Engineer: The target is a DUF1311 domain-containing protein from Cyanobacteriota.

Target sequence: MQANSANSSSQSNPRSGAIDCSNPQTQQEMNQCAAQGYENADRELQAMYQQMQGQMSDNARSQLETAQKEWVEFRTAECHLEAKANEGGSMYPTVLYRCMERVTRDRMKQLQEQVNVKRQIVN

Starting nanobody, numbered sequentially: QVQLQESGGGLVQAGGSLRLSCAASGSTISNYPVGWYRQAPGKQREFVAISIGGYTNYAGSVKGRFTISRDNAKNTVYLQMNSLEPEDTAVYYCNVGSSFGQYWGQGTQVTVSA

Predicted structure:
């Protein structure tokens, strides 16, 4: 959103939700929109992850927790690597968050495929 | 819900140093990107530094002078600002991008006098 509005309302928040993410106009807007995309994907993954945990034995749940922790570290490392070409530039947060969204959505697909395979095998 | 409180701003002469703190409450921030942004009068908010996991990145204008760091035990992120210049004068905000949205602190004023 407009920097002047956020600037002049230091007692009120920046307009994090007021940006038109179909057509961001500034680097700050691009950063915020990319972050929003990542946040939405992460929220969806957490919901899927919670549902999976609720259907598992304690041992399987512990193994999933370990795998998910390691995957979070992978997401961080992979997306830092992808954003490295923008090191020192204003685009770094945008590239980082876009990568994090993509990797997160890929993870959701991987987990859904594992659930589908188990259902097919059992049935 | 995450709440963020920045502190450590103030008035400093050029060449001086300040350390900003961003203390989080309500949820752990160790696995989320945490960034520092700044907004000078009449300008758009601009990226300064970001920390995610063990990785950091900086805007070119502050690289080598500013250092972002985390203390996960205190749920706090810091911005060490050295060799301050008048052009660093701005309100500094920390930001966390979590699964439940972006959270911003209220900002802390840094003023660097010539």
């Amino acid at each position: 959103m407009q920097a002047n509005s956020a600037n002049s309302s230091s007692q009120s928040n920046p307009r994090s939700g007021a940006i038109d993410c179909s057509n961001p106009q500034t680097q700050q807007e691009m950063n915020q929109c990319a972050a929003q995309g990542y946040e939405n994907a992460d929220r969806e993954l957490q919901a899927m992850y919670q549902q999976m945990q609720g259907q598992m034995s304690d041992n399987a749940r512990s193994q999933l927790e370990t795998a998910q922790k390691e995957w979070v570290e992978f997401r961080t490392a992979e997306c830092h690597l992808e954003a490295k070409a923008n090191e020192g530039g204003s685009m770094y947060p945008t590239v980082l968050y876009r990568c994090m969204e993509r990797v997160t959505r890929d993870r959701m697909k991987q987990l859904q495929e594992q659930v589908n395979v188990k259902r097919q095998i059992v049935n | 819900q995450v709440q963020l409180q920045e502190s450590g701003g103030g008035l400093v002469q050029a060449g001086g140093s300040l350390r900003l703190s961003c203390a989080a409450s309500g949820s752990t921030i160790s696995n989320y990107p945490v960034g520092w942004y700044r907004q000078a009068p009449g300008k758009q908010r601009e990226f300064v530094a970001i920390s995610i996991g063990g990785y950091t990145n900086y805007a070119g204008s502050v690289k080598g002078r500013f250092t972002i760091s985390r203390d996960n035990a205190k749920n706090t992120v810091y911005l060490q600002m050295n060799s301050l210049e008048p052009e660093d004068t701005a309100v500094y905000y920390c930001n966390v991008g979590s699964s439940f949205g972006q959270y911003w602190g209220q900002g802390t004023q840094v003023t660097v006098s010539a």

Analyst: All structures and binding effects here are computed and would need confirming by experiment.

Engineer: Binder S98, in CDR3, only grazes target E39. Is S to T at position 98 predicted to make the binder stickier?

Analyst: No, about equally sticky, so the parent sequence stays. Threonine also just grazes E39, so its extra methyl apparently finds little to grip.

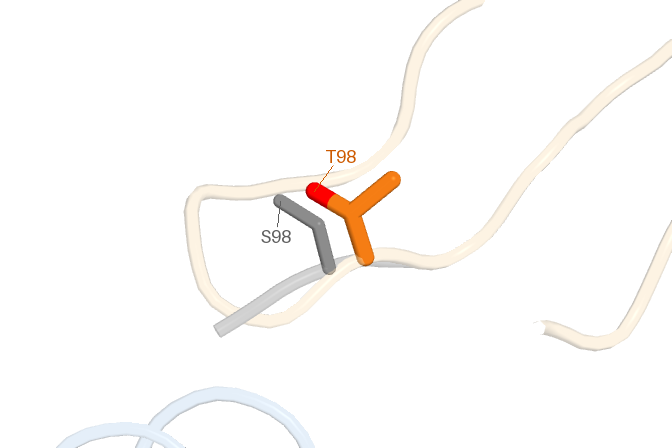
S to T at position 98, with the old side chain gray and the new orange; target residues, blue in close-ups, are too distant to appear here. Here and below, any dashes link polar atoms that lie close in one sampled model; some don't hold up in repeat predictions, and the text doesn't count them.

Engineer: Binder P33, in CDR1, rests against target Y38, Y97 and M100. In CDR3, F100 brushes target R43, and G101 brushes E39 and R43. Do P to S at position 33, F to I at 100 and G to I at 101 impair predicted binding?

Analyst: Yes, so they are dropped. No reliable pose emerges. Losing proline's hydrophobic contact could matter, but the mutations can't be separated.

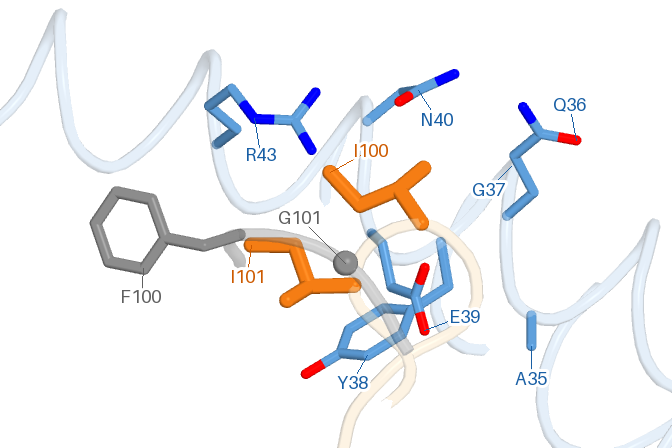
F to I at position 100 and G to I at 101, overlaid on the parent pose near target E39 and R43.

Engineer: Binder G97, in CDR3, lightly touches target Y38, E39 and Y97. Does G to V at position 97 make a weaker predicted binder?

Analyst: No, a far stronger one, which becomes the parent sequence. Valine nestles against target A35, Y38 and Y97, probably filling hydrophobic space that glycine leaves empty.

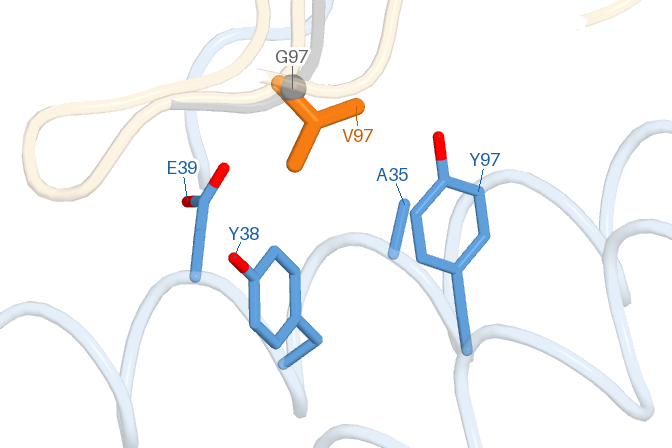
G to V at position 97, with target A35, Y38, E39 and Y97.

Engineer: Binder S99 hydrogen-bonds to target D42 and lies against D42 and R43. Up, down or flat: predicted binding after S to G at position 99?

Analyst: Flat, and the parent sequence stays. Glycine bonds to D42 through its backbone, which suggests the serine hydroxyl is dispensable.

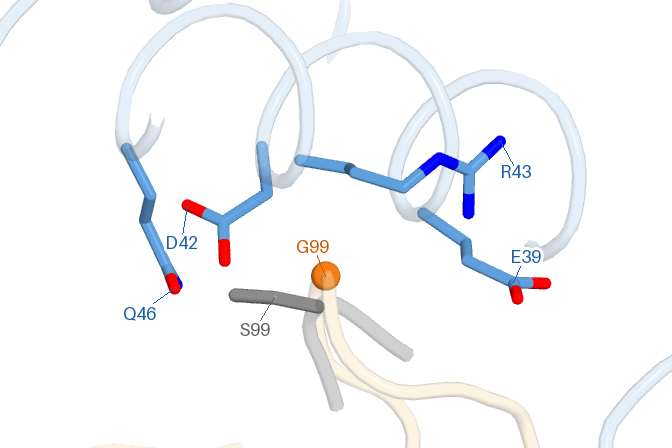
S to G at position 99, with target D42 and R43.

Engineer: Binder N57, in CDR2, contacts target E87 and Y92 and hydrogen-bonds to G88's backbone. V97 and S99 sit as described. After N to S at position 57, V to P at 97 and S to G at 99, does predicted binding go down?

Analyst: Yes, it goes down, and the variant is set aside. The pose shifts: binder S57 keeps only Y92, P97 loses Y38, and G99 makes no bond to D42. Glycine alone is tolerated, so suspicion falls on the other mutations or the combination.

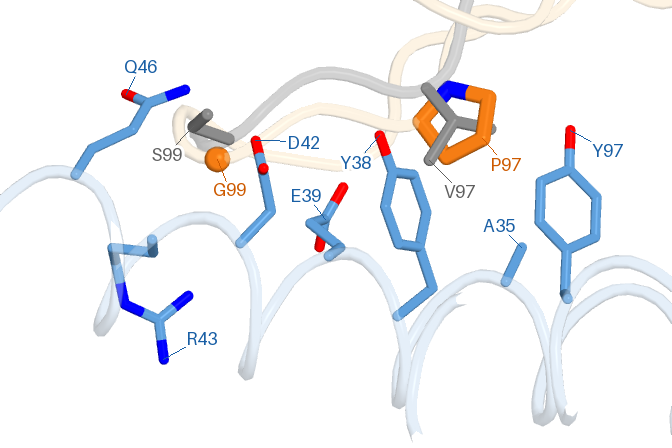
V to P at position 97 and S to G at 99, with target A35, Y38, D42 and Y97.

Engineer: Binder I52, in CDR2, leans on target T76 and M100, N57 holds E87, G88 and Y92, and G101 skims E39. Tell me plainly whether I to G at position 52, N to T at 57 and G to K at 101 help or harm predicted binding.

Analyst: They harm it greatly and aren't kept. There is no dependable pose. Stripping away the side chain at 52 may leave a gap, though no mutation can be singled out.

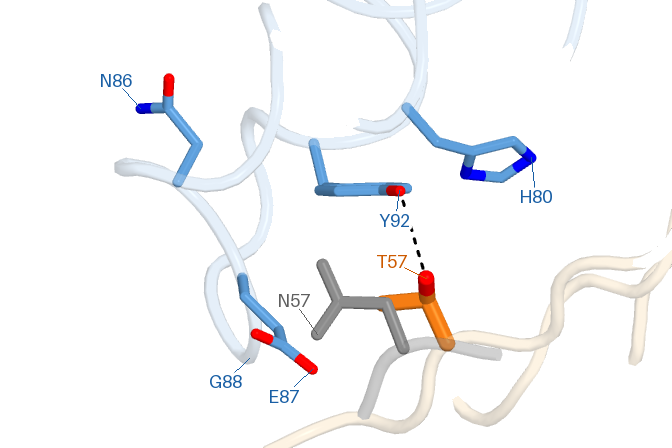
N to T at position 57, with target E87, G88 and Y92.

Engineer: Binder S99 still bonds to target D42, beside R43. Is S to R at position 99 expected to make the binder stickier?

Analyst: No, far less sticky, so serine stays. The model settles on no trustworthy pose. Arginine might seem suited to D42, but its bulk and its charge near R43 may count against it where serine and glycine fit.

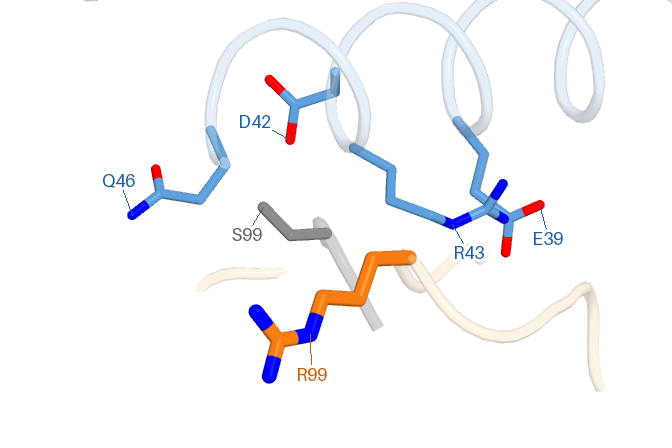
S to R at position 99, with target E39, D42, R43 and Q46.

Engineer: Binder S98 makes only glancing contact with target E39. Does S to G at position 98 impair modelled binding?

Analyst: No, it improves binding, giving a new parent sequence. Glycine itself only skims target Y38, E39 and D42, but the pose shifts. Binder P33 gains target M100, V97 gains E39, and S99's backbone bonds to D42. Glycine's flexibility may let the loop settle in a way serine and threonine don't.

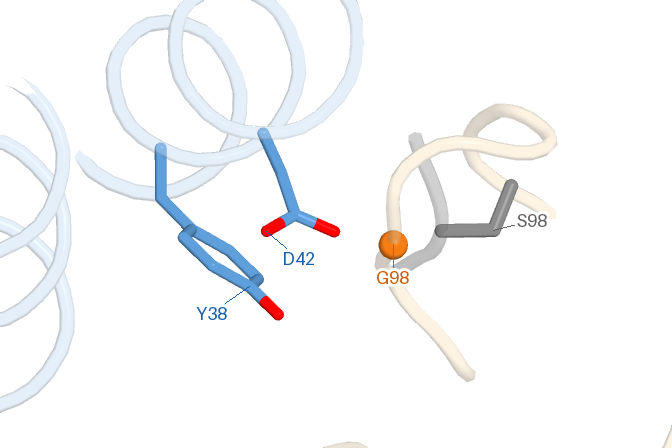
S to G at position 98, with target Y38 and D42.

Engineer: Binder I52 touches target T76 and M100, Y58 shares a backbone hydrogen bond with G88, and S99 contacts D42 and Q46. Do I to Q at position 52, Y to E at 58 and S to G at 99 make a weaker predicted binder?

Analyst: No, a stronger one, and all are carried forward. Binder Q52 hydrogen-bonds to target T76 and H80 while still reaching M100. E58 only brushes G88, and G99 keeps the backbone bond to D42. Glutamine's amide plausibly suits this partly polar patch, but its contribution isn't isolated.

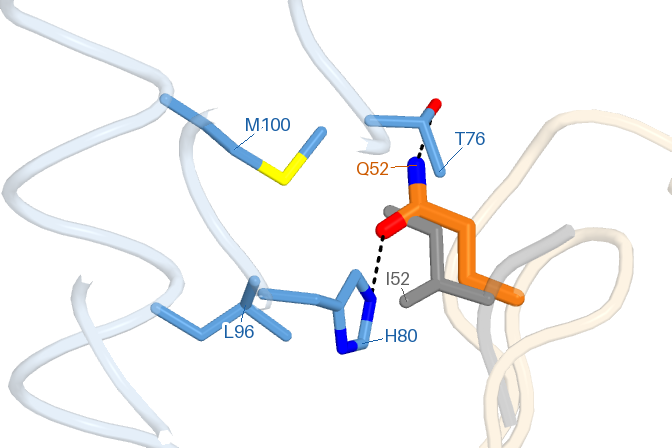
I to Q at position 52, with target T76, H80, L96 and M100.

Engineer: Binder G101 sits at the fringe of target E39 and R43. Is predicted binding up, down or flat after G to R at position 101?

Analyst: Down, so glycine stays. Arginine merely grazes E39, forming no salt bridge. The pose shifts, taking binder P33 off target Y38 and M100, and Q52 off M100. New backbone bonds to E39 apparently don't compensate.

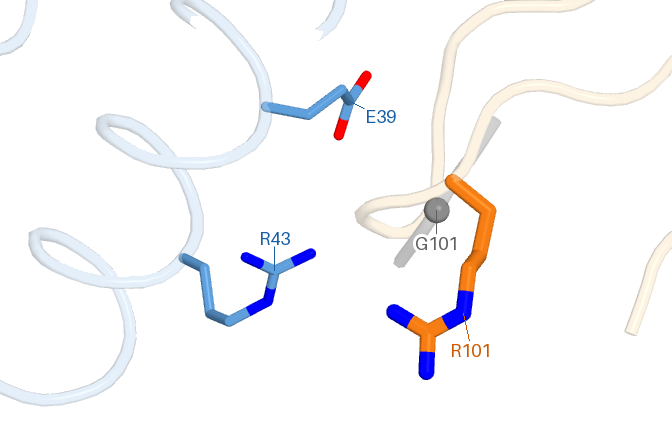
G to R at position 101, with target E39 and R43.

Engineer: Binder Y32, in CDR1, has faint contact with target Y38 and D42. After Y to T at position 32, does predicted binding fall?

Analyst: No, it stays level, and the parent sequence is unchanged. Threonine makes no consistent target contact, so the ring probably contributes little.

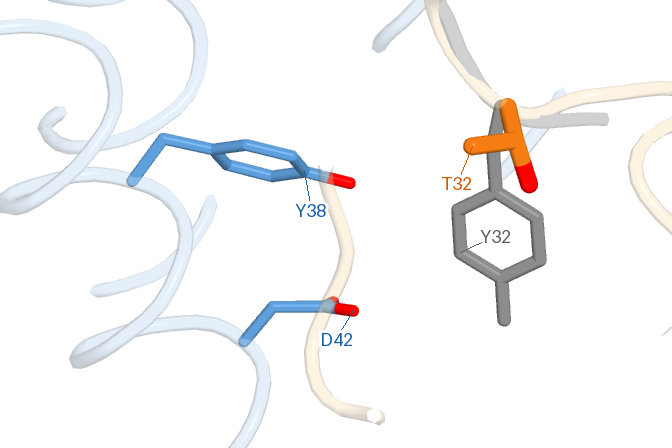
Y to T at position 32, with target Y38 and D42.

Engineer: Binder Y55, in CDR2, lies across target T76, A77 and H80, while Y32 and G101 keep their light contacts. Do Y to F at position 32, Y to R at 55 and G to L at 101 help or harm predicted binding?

Analyst: They harm it badly and are discarded. Binder F32 and R55 touch the same residues as before, L101's backbone bonds to target E39, and V97 loses E39. These contacts don't explain so large a drop.

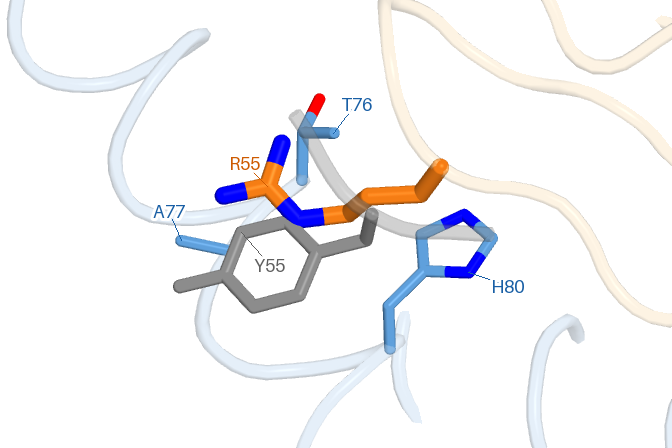
Y to R at position 55, with target T76, A77 and H80.

Engineer: Binder Y32 skims target Y38 and D42, P33 meets Y38, Y97 and M100, and N57 holds E87, G88 and Y92. Are Y to W at position 32, P to W at 33 and N to W at 57 predicted to make it stickier?

Analyst: No, much less sticky, so the parent sequence stands. The binder docks differently. W32 grazes target E39, W33 reaches T76, L96, Y97 and M100, and W57 trades its old partners for A77. Together, the large rings probably can't fit the previous arrangement.

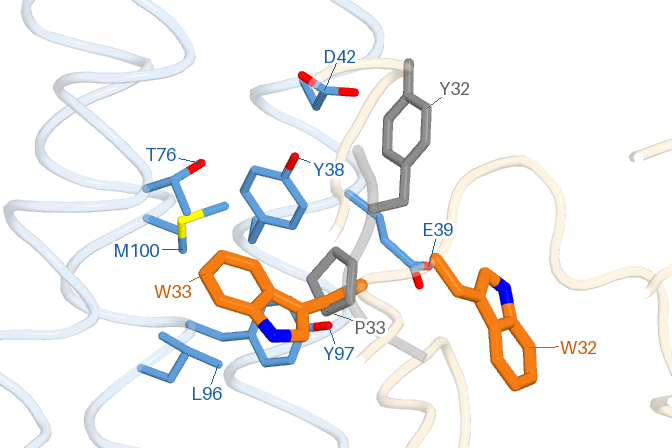
Y to W at position 32 and P to W at 33, with target Y38, Y97 and M100.

Engineer: Binder G101 again borders target E39 and R43. Does G to D at position 101 impair predicted binding?

Analyst: Yes, and it isn't kept. Aspartate's backbone bonds to E39, but the pose shifts: binder P33 loses target Y38, Q52 loses M100, and G99 loses its bond to D42. Since both charges fare worse, the position may need glycine's small size or flexibility.

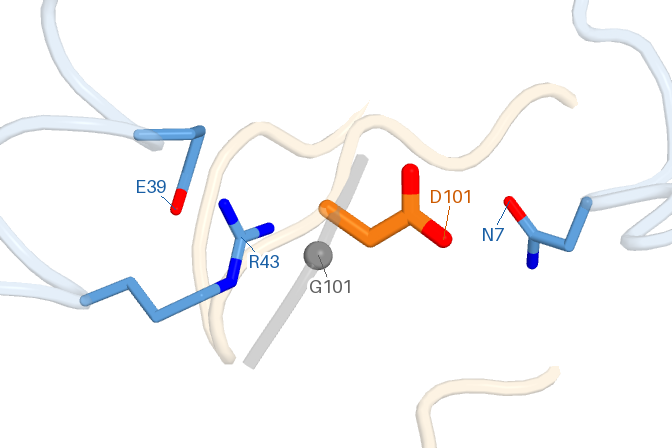
G to D at position 101, with target N7, E39 and R43.

Engineer: Binder Y55 covers target T76, A77 and H80. Does Y to D at position 55 make a weaker modelled binder?

Analyst: Yes, far weaker, so tyrosine stays. Aspartate reaches only H80, and binder Q52 loses its hydrogen bond to that histidine. A short, charged side chain probably can't replace a broad ring against this helix.

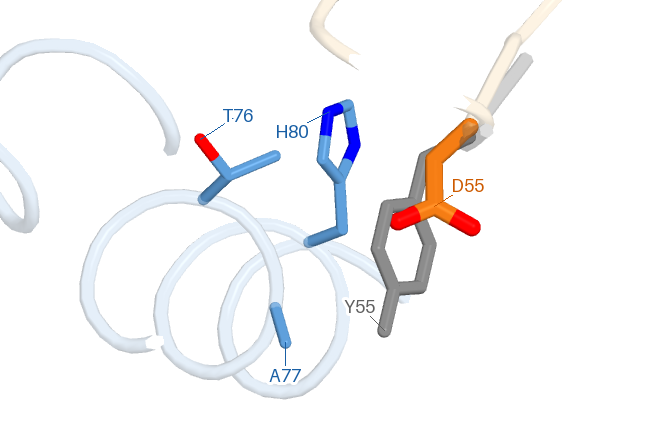
Y to D at position 55, with target T76, A77 and H80.

Engineer: Binder I50, in CDR2, presses against target Y92, while G98 and G101 hover around E39. Up, down or flat: predicted binding after I to V at position 50, G to L at 98 and G to T at 101?

Analyst: Sharply down, so these are dropped. No convincing pose forms. Replacing both glycines could hinder the loop, although the shorter side chain at 50 may also matter.

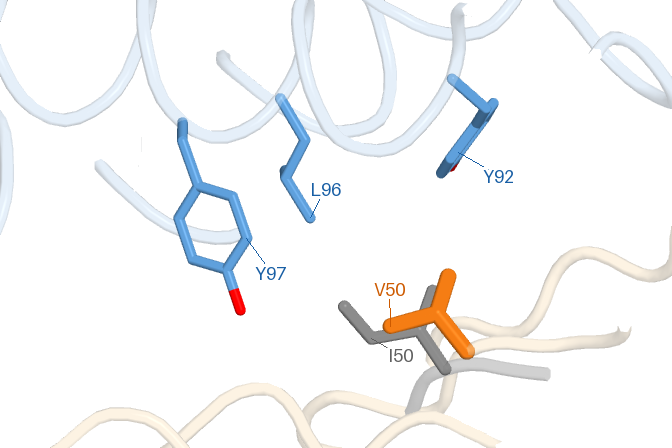
I to V at position 50, with target Y92, L96 and Y97.

Engineer: Which design is best overall?

Analyst: The one with Q52, E58, V97, G98 and G99. It has a confidently modelled interface and is predicted to bind far better than the start.

Final sequence: QVQLQESGGGLVQAGGSLRLSCAASGSTISNYPVGWYRQAPGKQREFVAISQGGYTNEAGSVKGRFTISRDNAKNTVYLQMNSLEPEDTAVYYCNVVGGFGQYWGQGTQVTVSA

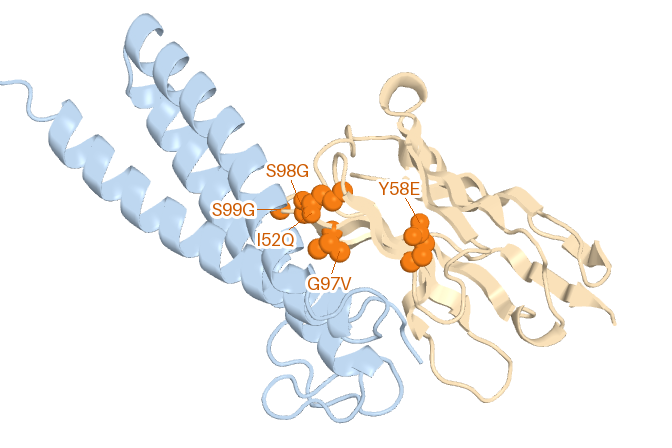
The final complex, with the target pale blue, the binder pale orange and the mutated side chains as orange spheres.

Engineer: What does this target want from a binder?

Analyst: The predictions favor compact hydrophobic residues around target Y38 and Y97: valine at binder position 97, the clearest gain, alongside P33. Against target T76 and H80, they favor tyrosine's ring at 55 and probably a hydrogen-bonding glutamine at 52.

Binder I50 and N57 meet target Y92, with N57 also bonding to G88. In the framework, F47 rests on target P93, G60 bonds to G88, and K63 forms a salt bridge with E87, though none of these is tested alone.

Near target E39, D42 and R43, the predictions favor small residues: glycine at binder positions 98 and 101, and glycine or serine at 99. They argue against arginine at 99, either charge at 101, aspartate at 55, and several bulky rings introduced at once.